Mutating a minibinder against an XRE-family transcriptional regulator

The target is a transcriptional regulator with an XRE-family HTH domain, from Pseudomonadota.

Target sequence: MHITRSQPPHGMAISDDERAFFIALGGRIAQQRKAQAITQVELAEHLGVSQQAMNSFEKGRRRVPVSLLPVIAQTLQTTLDALVAQDAAPAPTATPKKRGPQKKIRQQIEQIEALPPAKQRAIAQVLDSMLAS

Starting binder: SPDAAASAVISRLLDGFDEEELALLAQVVVELIDAVENGELMDYFEADSPAGRRRYRRFYRRARRTLIKVRIRRIARRQ

Predicted starting complex, target first:
Amino acid sequence: MHITRSQPPHGMAISDDERAFFIALGGRIAQQRKAQAITQVELAEHLGVSQQAMNSFEKGRRRVPVSLLPVIAQTLQTTLDALVAQDAAPAPTATPKKRGPQKKIRQQIEQIEALPPAKQRAIAQVLDSMLAS
Amino acid sequence: SPDAAASAVISRLLDGFDEEELALLAQVVVELIDAVENGELMDYFEADSPAGRRRYRRFYRRARRTLIKVRIRRIARRQ
Repeated sequence: MHITRSQPPHGMAISDDERAFFIALGGRIAQQRKAQAITQVELAEHLGVSQQAMNSFEKGRRRVPVSLLPVIAQTLQTTLDALVAQDAAPAPTATPKKRGPQKKIRQQIEQIEALPPAKQRAIAQVLDSMLAS
Repeated sequence: SPDAAASAVISRLLDGFDEEELALLAQVVVELIDAVENGELMDYFEADSPAGRRRYRRFYRRARRTLIKVRIRRIARRQ
């Protein structure tokens, strides 16, 4: 008599490959969610999970349950294939540059700095009004 | 009220935004809302004090309202 229960689909590697898969998947979810202007809490509520669980999914610190992938794809108006692509070909125009998590604000600042000065000023004015006393 | 004044200013500014500006602002505001909801901006606002907590909550409220205003305008421009 023995236990034949193996580890989930592959014990090879909780390991660099599996870790990389869930980091990439979570990153694609976060990217697509922001492109749709959906907050993390809004997506979490739609999926019936806590905001903390959603944050862990997006950072790749927790595996996304397979049962959630179809709903995530539908909500984000993308395909399962686009979310789970292993060749790091996110939908389309993405560059497959490997990068660690960046501070979200720093990444947005870089995008804003690439705009013409008038557009930068318009965005800054909105941000200032959100901060005004 | 200060919130009403801020809302009016933001609405006026957004009326001058094109789609590229609206899309980028939406992403920035979503990032800020997510950061607040994850507790990541509490030190910046000094939210451990009563005054800081009030600034933190006001910022969050205005960010959420701004996101709604951006969403409405993007929908309207697609038509």

All structures here are predicted, and every verdict on binding is computed from their interfaces rather than measured.

What does Val30Ile/Glu31Leu do to the starting binder, our first parent? In its second helix, Val30 rests on the target's Lys34, Ala37 and Ile38, while Glu31 touches Gln108 and forms a salt bridge with Lys34.

Result: The mutant comes out far behind in the prediction. Ile30 retains Ala37 and Ile38, and Leu31 meets target Lys104 and Gln108. Neither holds Lys34, so the lost charge pair may contribute.

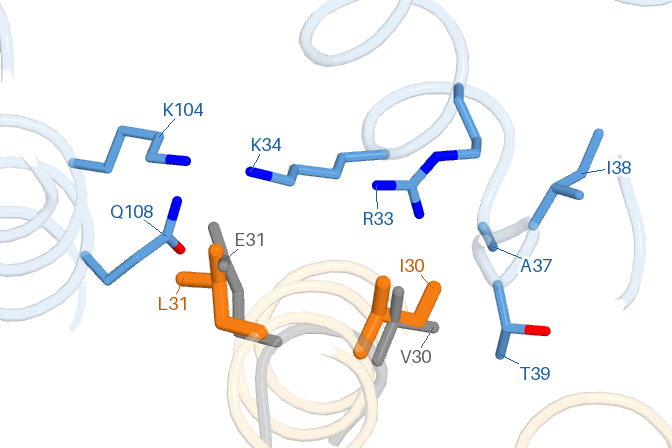
Val30Ile/Glu31Leu near target Lys34, Ile38 and Gln108, with old side chains gray, new ones orange and target residues blue. The close-ups each come from a single predicted structure, whose polar contacts are dashed; the discussion ignores those that don't recur across predictions.

What about Gln27Glu, in the same helix, where glutamine only grazes target Lys34, Gln108 and Gln111?

Result: The predicted effect is strongly negative. Glu27 pairs with target Lys104 and the binder sits differently, suggesting that the new charge favors a poorer arrangement.

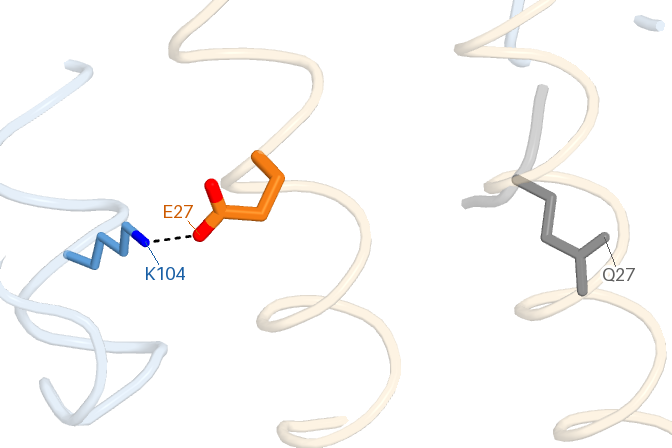
Gln27Glu with target Lys104, the parent overlaid on the mutant's pose.

How does Ala6Asn/Leu25Ala/Val30Ala/Arg71Gln fare? Ala6 brushes target Ser129, Leu25 contacts Val126, and Val30 covers the Lys34 patch. Arg71 bonds to the target's Ala37 backbone and pairs with Glu42.

Result: It falls far behind, with no reliable placement predicted. Trimming two hydrophobic side chains and removing a salt bridge could each be costly.

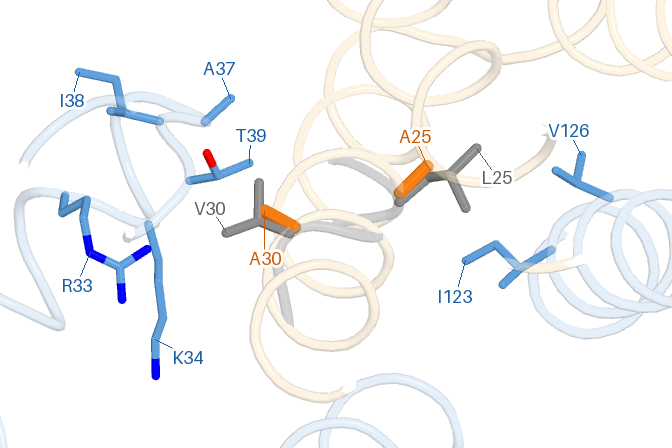
Val30Ala and Leu25Ala on the parent's pose, near target Lys34, Ile38 and Val126.

What follows from Leu24Ile/Phe59Tyr/Arg62Glu/Leu67Met? Leu24 lies against target Gln111, Ile112, Leu115 and Ile123. In the binder's third helix, Phe59 contacts target Met130 and Leu131, Arg62 touches Met130 and bonds to the Ser129 and Ala132 backbones, and Leu67 skims Ala37 and Thr39.

Result: This mutant comes out behind in the prediction. Ile24 keeps only Leu115 and Ile123, and Glu62 loses the backbone hydrogen bonds, while Tyr59 retains its partners. The losses may outweigh new packing elsewhere.

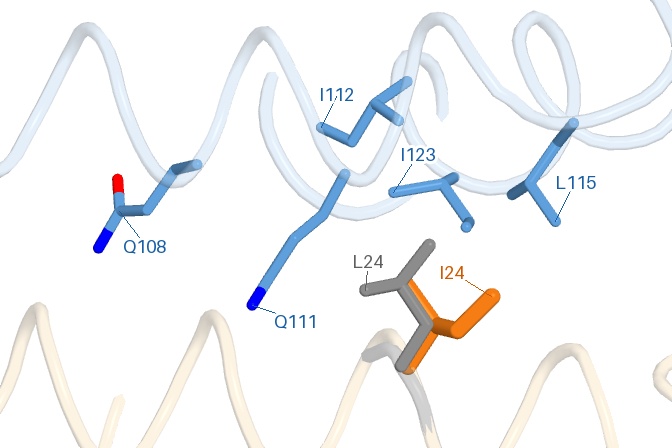
Leu24Ile among target Gln111, Ile112, Leu115 and Ile123.

And Pro2Val/Leu24Tyr/Glu31Lys/Leu41Ala? Leu24 occupies that largely hydrophobic patch and Glu31 pairs with target Lys34. Pro2 and Leu41 scarcely reach target Ser133 and Ile105, respectively.

Result: A large negative effect is predicted, and the binder's position is uncertain. Lys31 may repel target Lys34, and tyrosine may crowd the patch.

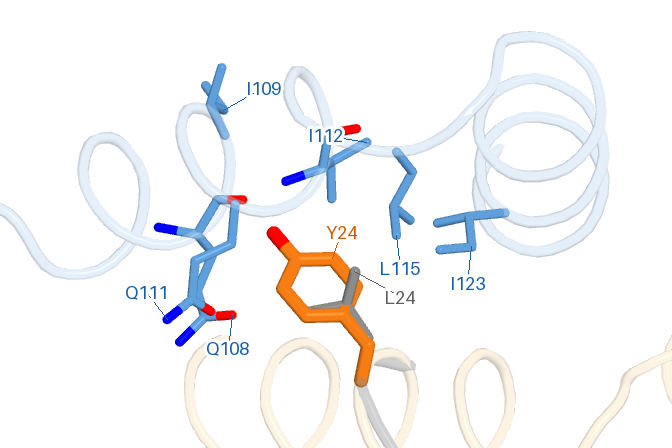
Leu24Tyr on the parent's pose, near target Ile112, Leu115 and Ile123.

What happens with Leu13Gln, where the first helix leans on target Gln125 and Val126?

Result: The mutant comes out ahead in the prediction and becomes the parent. Gln13 preserves both contacts and adds a hydrogen bond to target Ser129. Glutamine probably suits this partly polar surface because its stem packs while its amide bonds.

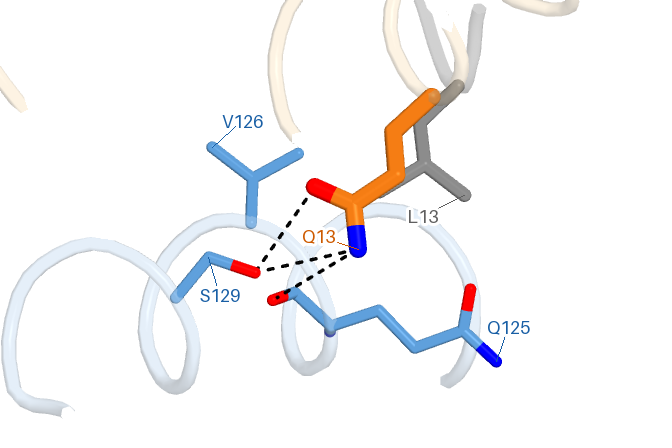
Leu13Gln beside target Gln125, Val126 and Ser129.

Where does Leu24Thr/Glu37Asp land? In this parent's second helix, Leu24 contacts target Leu115, and Glu37 contacts target Val41.

Result: The predicted effect is positive, and both mutations carry forward. Thr24 touches Leu115 and Ile123, Asp37 keeps Val41, and binder Glu20 now reaches Leu115. Shorter side chains may let the helix settle better, though neither mutation can be credited alone.

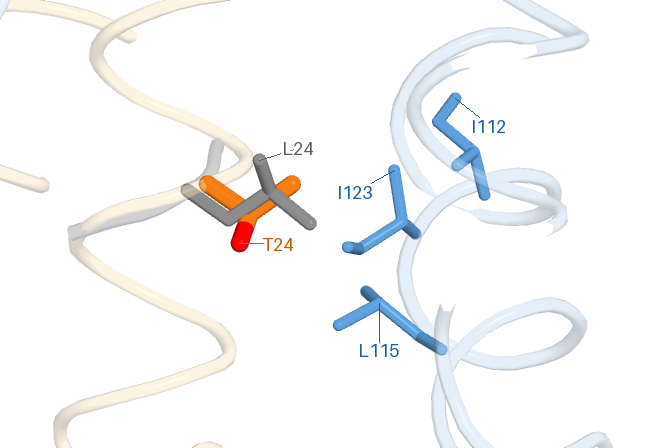
Leu24Thr with target Ile112, Leu115 and Ile123.

What would you expect from Glu21Leu/Gln27Phe/Asp43Glu/Tyr44Glu? Glu21 lies against target Lys119, and Gln27 grazes Lys34. In the loop after the second helix, Asp43 brushes target Pro101, while Tyr44 rests on Pro101 and Gln102.

Result: Ahead in the prediction, this mutant becomes the parent. Leu21 adds target Ile123, and Phe27 spreads over Gln31, Lys34 and Ala35. Glu44 contacts target Pro101 and Lys104, while Glu43 has no lasting partner. Added nonpolar packing is a plausible explanation, but the four mutations are not separated.

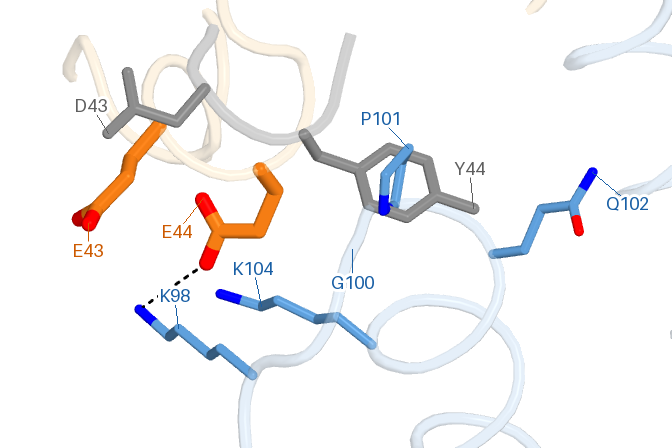
Tyr44Glu and Asp43Glu near target Pro101, Gln102 and Lys104.

How about Glu20Arg/Phe45His? Glu20 touches target Leu115 and pairs with Lys119, while the loop's Phe45 nestles against target Pro101, Ile105 and Leu131.

Result: The prediction puts it far behind. Neither new residue holds a contact, the binder shifts, and its Asp18 also loses a salt bridge to Lys119. Both the reversed charge and the more polar ring seem poorly matched to their surroundings.

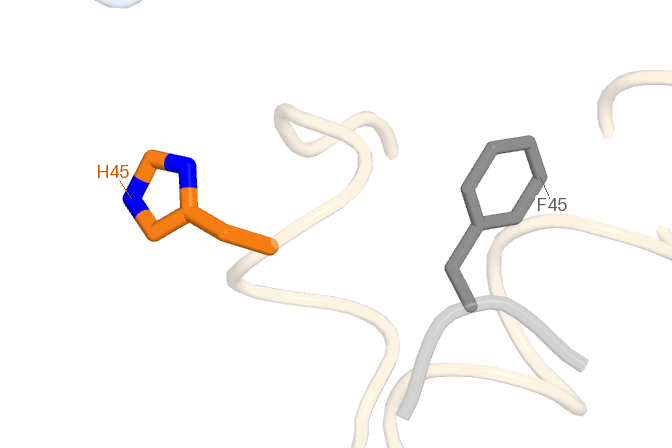
Phe45His, with the parent overlaid on the mutant's pose.

What does Leu32Met change, where the second helix meets target Ile105?

Result: The predicted effect is about neutral, so the parent stays. Met32 also reaches target Gln108 and Leu127, while binder Phe27 loses Ala35. The gains and loss may cancel.

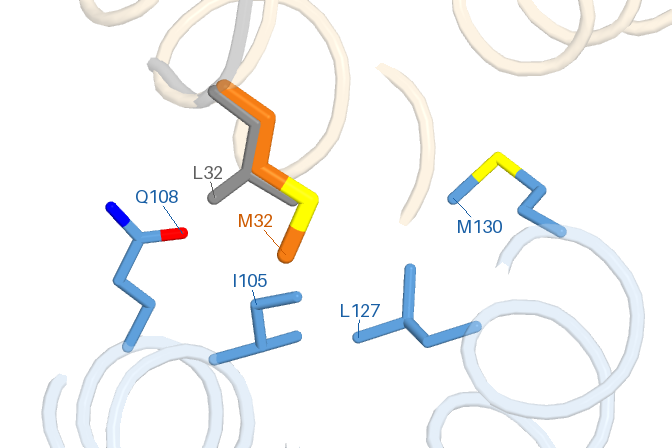
Leu32Met among target Ile105, Gln108 and Leu127.

What comes of Leu14Val/Glu20Pro/Asp34Glu/Arg58Phe? Leu14 skims target Val126, Glu20 pairs with Lys119, and Arg58 bonds to the Ala132 backbone. Asp34 forms a salt bridge with target Arg33, touches Gln40 and bonds to its backbone.

Result: The predicted effect is large and negative. Glu34 keeps both polar links but loses its packing, Pro20 cannot form a salt bridge, and Val14 and Phe58 have no stable partners. The lost bonds may matter more than new contacts around target Ala37.

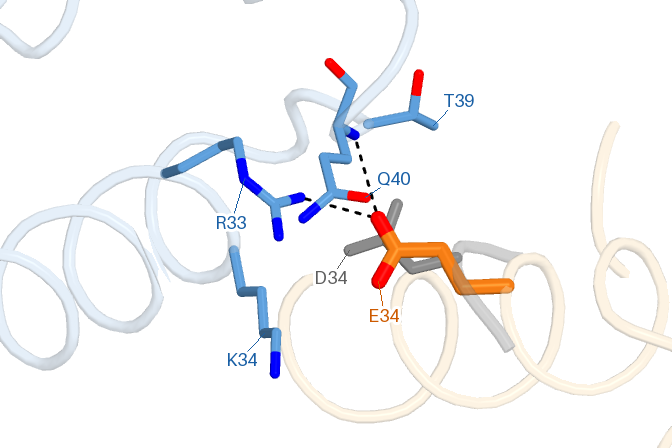
Asp34Glu beside target Arg33 and Gln40.

And Leu25Met/Glu44Gln? Leu25 sits on target Ile123 and Val126, and Glu44 on target Pro101 and Lys104.

Result: Mutant and parent come out roughly level in the prediction, and the parent is kept. Met25 adds target Leu127, perhaps offsetting the contacts lost at position 44 and between binder Leu32 and target Ile105.

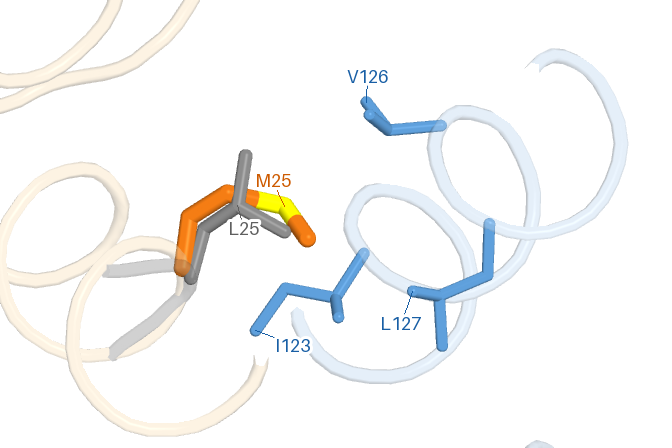
Leu25Met with target Ile123, Val126 and Leu127.

How does Leu32Lys/Phe45Ala/Arg58Ala/Arg62Met compare? Leu32 and Phe45 share target Ile105, and both arginines bond to the backbone near the target's C-terminus.

Result: It comes out far behind in the prediction, and the binder moves. Lys32 only grazes target Gln108, both alanines lose contact, and Met62 keeps only Met130. Hydrophobic packing and backbone bonds disappear together, so either loss could be responsible.

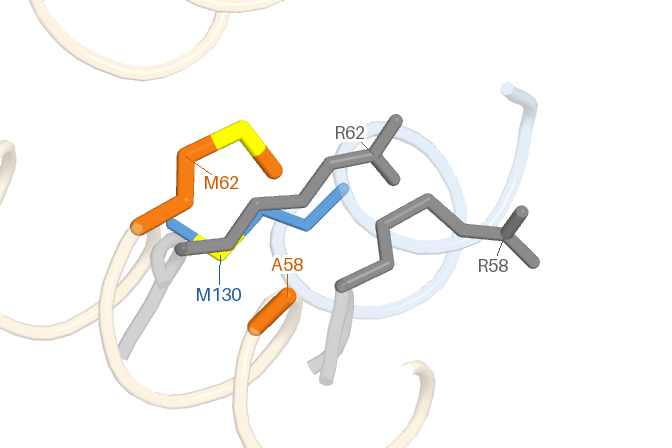
Arg62Met and Arg58Ala near target Met130, the parent overlaid on the mutant's pose.

What does Phe17Pro/Asp37Asn do? Phe17, in the loop between the first two helices, covers target Ala122 and Val126, while Asp37 touches target Val41.

Result: The predicted effect is strongly negative, and no dependable pose emerges. Proline removes the aromatic ring and may distort the loop, although the lost charge at position 37 could also count.

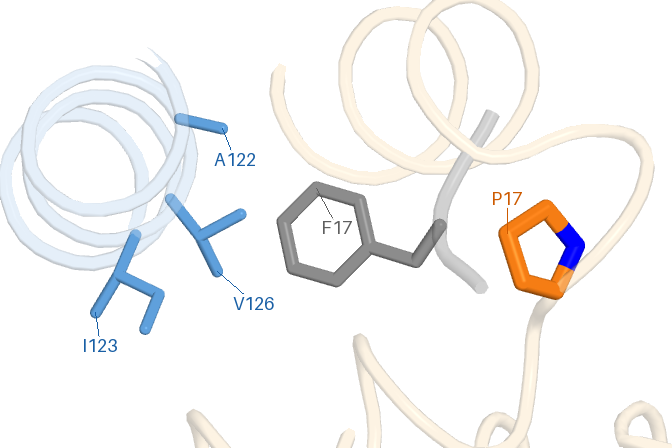
Phe17Pro on the parent's pose, near target Ala122, Ile123 and Val126.

What about Asp34Leu alone, at the aspartate that engages target Arg33 and Gln40?

Result: This mutant lands far behind in the prediction. Leu34 finds no lasting partner, the binder shifts, and its Phe27 leaves target Gln31 and Lys34. The likely cause is that leucine's side chain offers neither a charge nor a hydrogen bond.

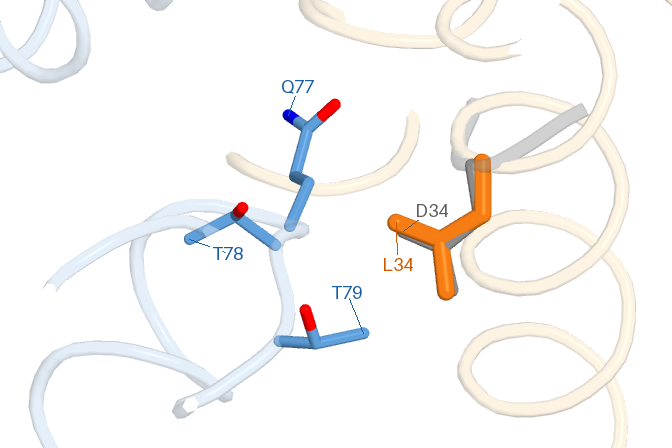
Asp34Leu with target Gln77, Thr78 and Thr79, the parent overlaid on the mutant's pose.

And Asp34Asn, which offers the same target residues a similarly sized amide?

Result: Again the predicted effect is large and negative, with no trustworthy placement. Asparagine can still hydrogen-bond, which suggests that the charge facing Arg33 is what matters.

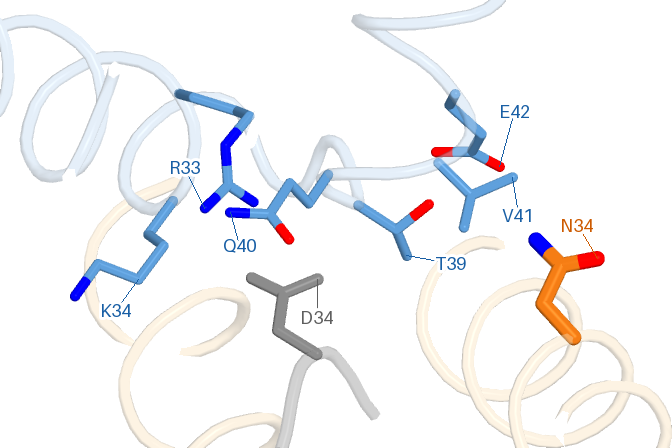
Asp34Asn on the parent's pose, near target Arg33 and Gln40.

Where does Asn38Asp/Phe59Thr fall? Asn38 hydrogen-bonds to target Gln40, Gln51 and Asn55, and Phe59 contacts target Ile105, Met130 and Leu131.

Result: It comes out far behind in the prediction, without a reliable pose. Aspartate lacks the amide's hydrogen-bond donor and threonine lacks the ring's bulk, so either could explain the drop.

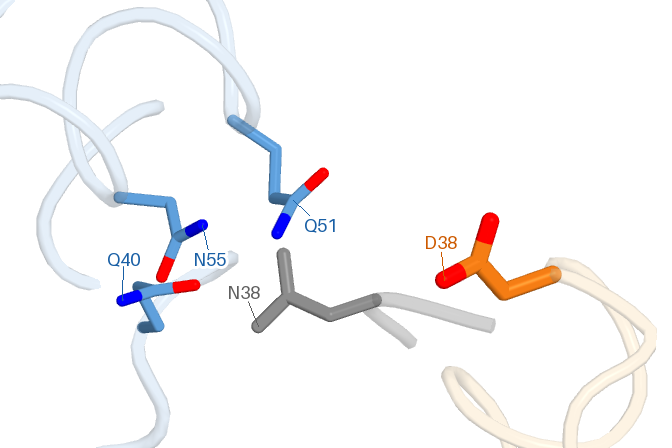
Asn38Asp on the parent's pose, near target Gln40, Gln51 and Asn55.

The best design carries Leu13Gln/Glu21Leu/Leu24Thr/Gln27Phe/Glu37Asp/Asp43Glu/Tyr44Glu. It comes out far ahead of the start in the prediction, with a confidently modelled interface.

Final binder: SPDAAASAVISRQLDGFDEELLATLAFVVVELIDAVDNGELMEEFEADSPAGRRRYRRFYRRARRTLIKVRIRRIARRQ

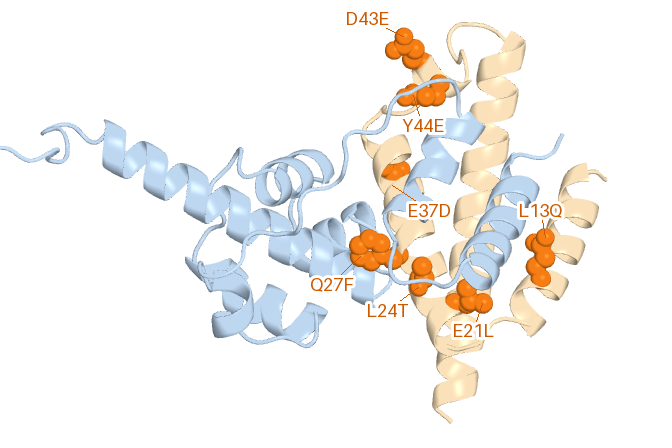
The final complex, with the target pale blue, the binder pale orange and mutated side chains as orange spheres.

What, then, does this target want? The predictions favor hydrophobic binder side chains along its C-terminal stretch: Phe17, Leu21 and Leu25 around target Ala122, Ile123 and Val126, and Leu32, Phe45 and Phe59 around target Ile105. Methionine appears tolerated at binder positions 25 and 32. Gln13 is favored on its own, whereas compact Thr24 and aromatic Phe27 are supported only in combination with other mutations.

Among polar contacts, the clearest predicted need is binder Asp34 facing target Arg33. Combined mutants also favor keeping acidic Glu20 and Glu31 opposite target Lys119 and Lys34, the Asn38 amide, and Arg58 and Arg62 against the target's backbone. The predictions argue against neutralizing position 34 or placing glutamate at 27 and, less directly, against reversing paired charges or replacing the interface phenylalanines with smaller residues.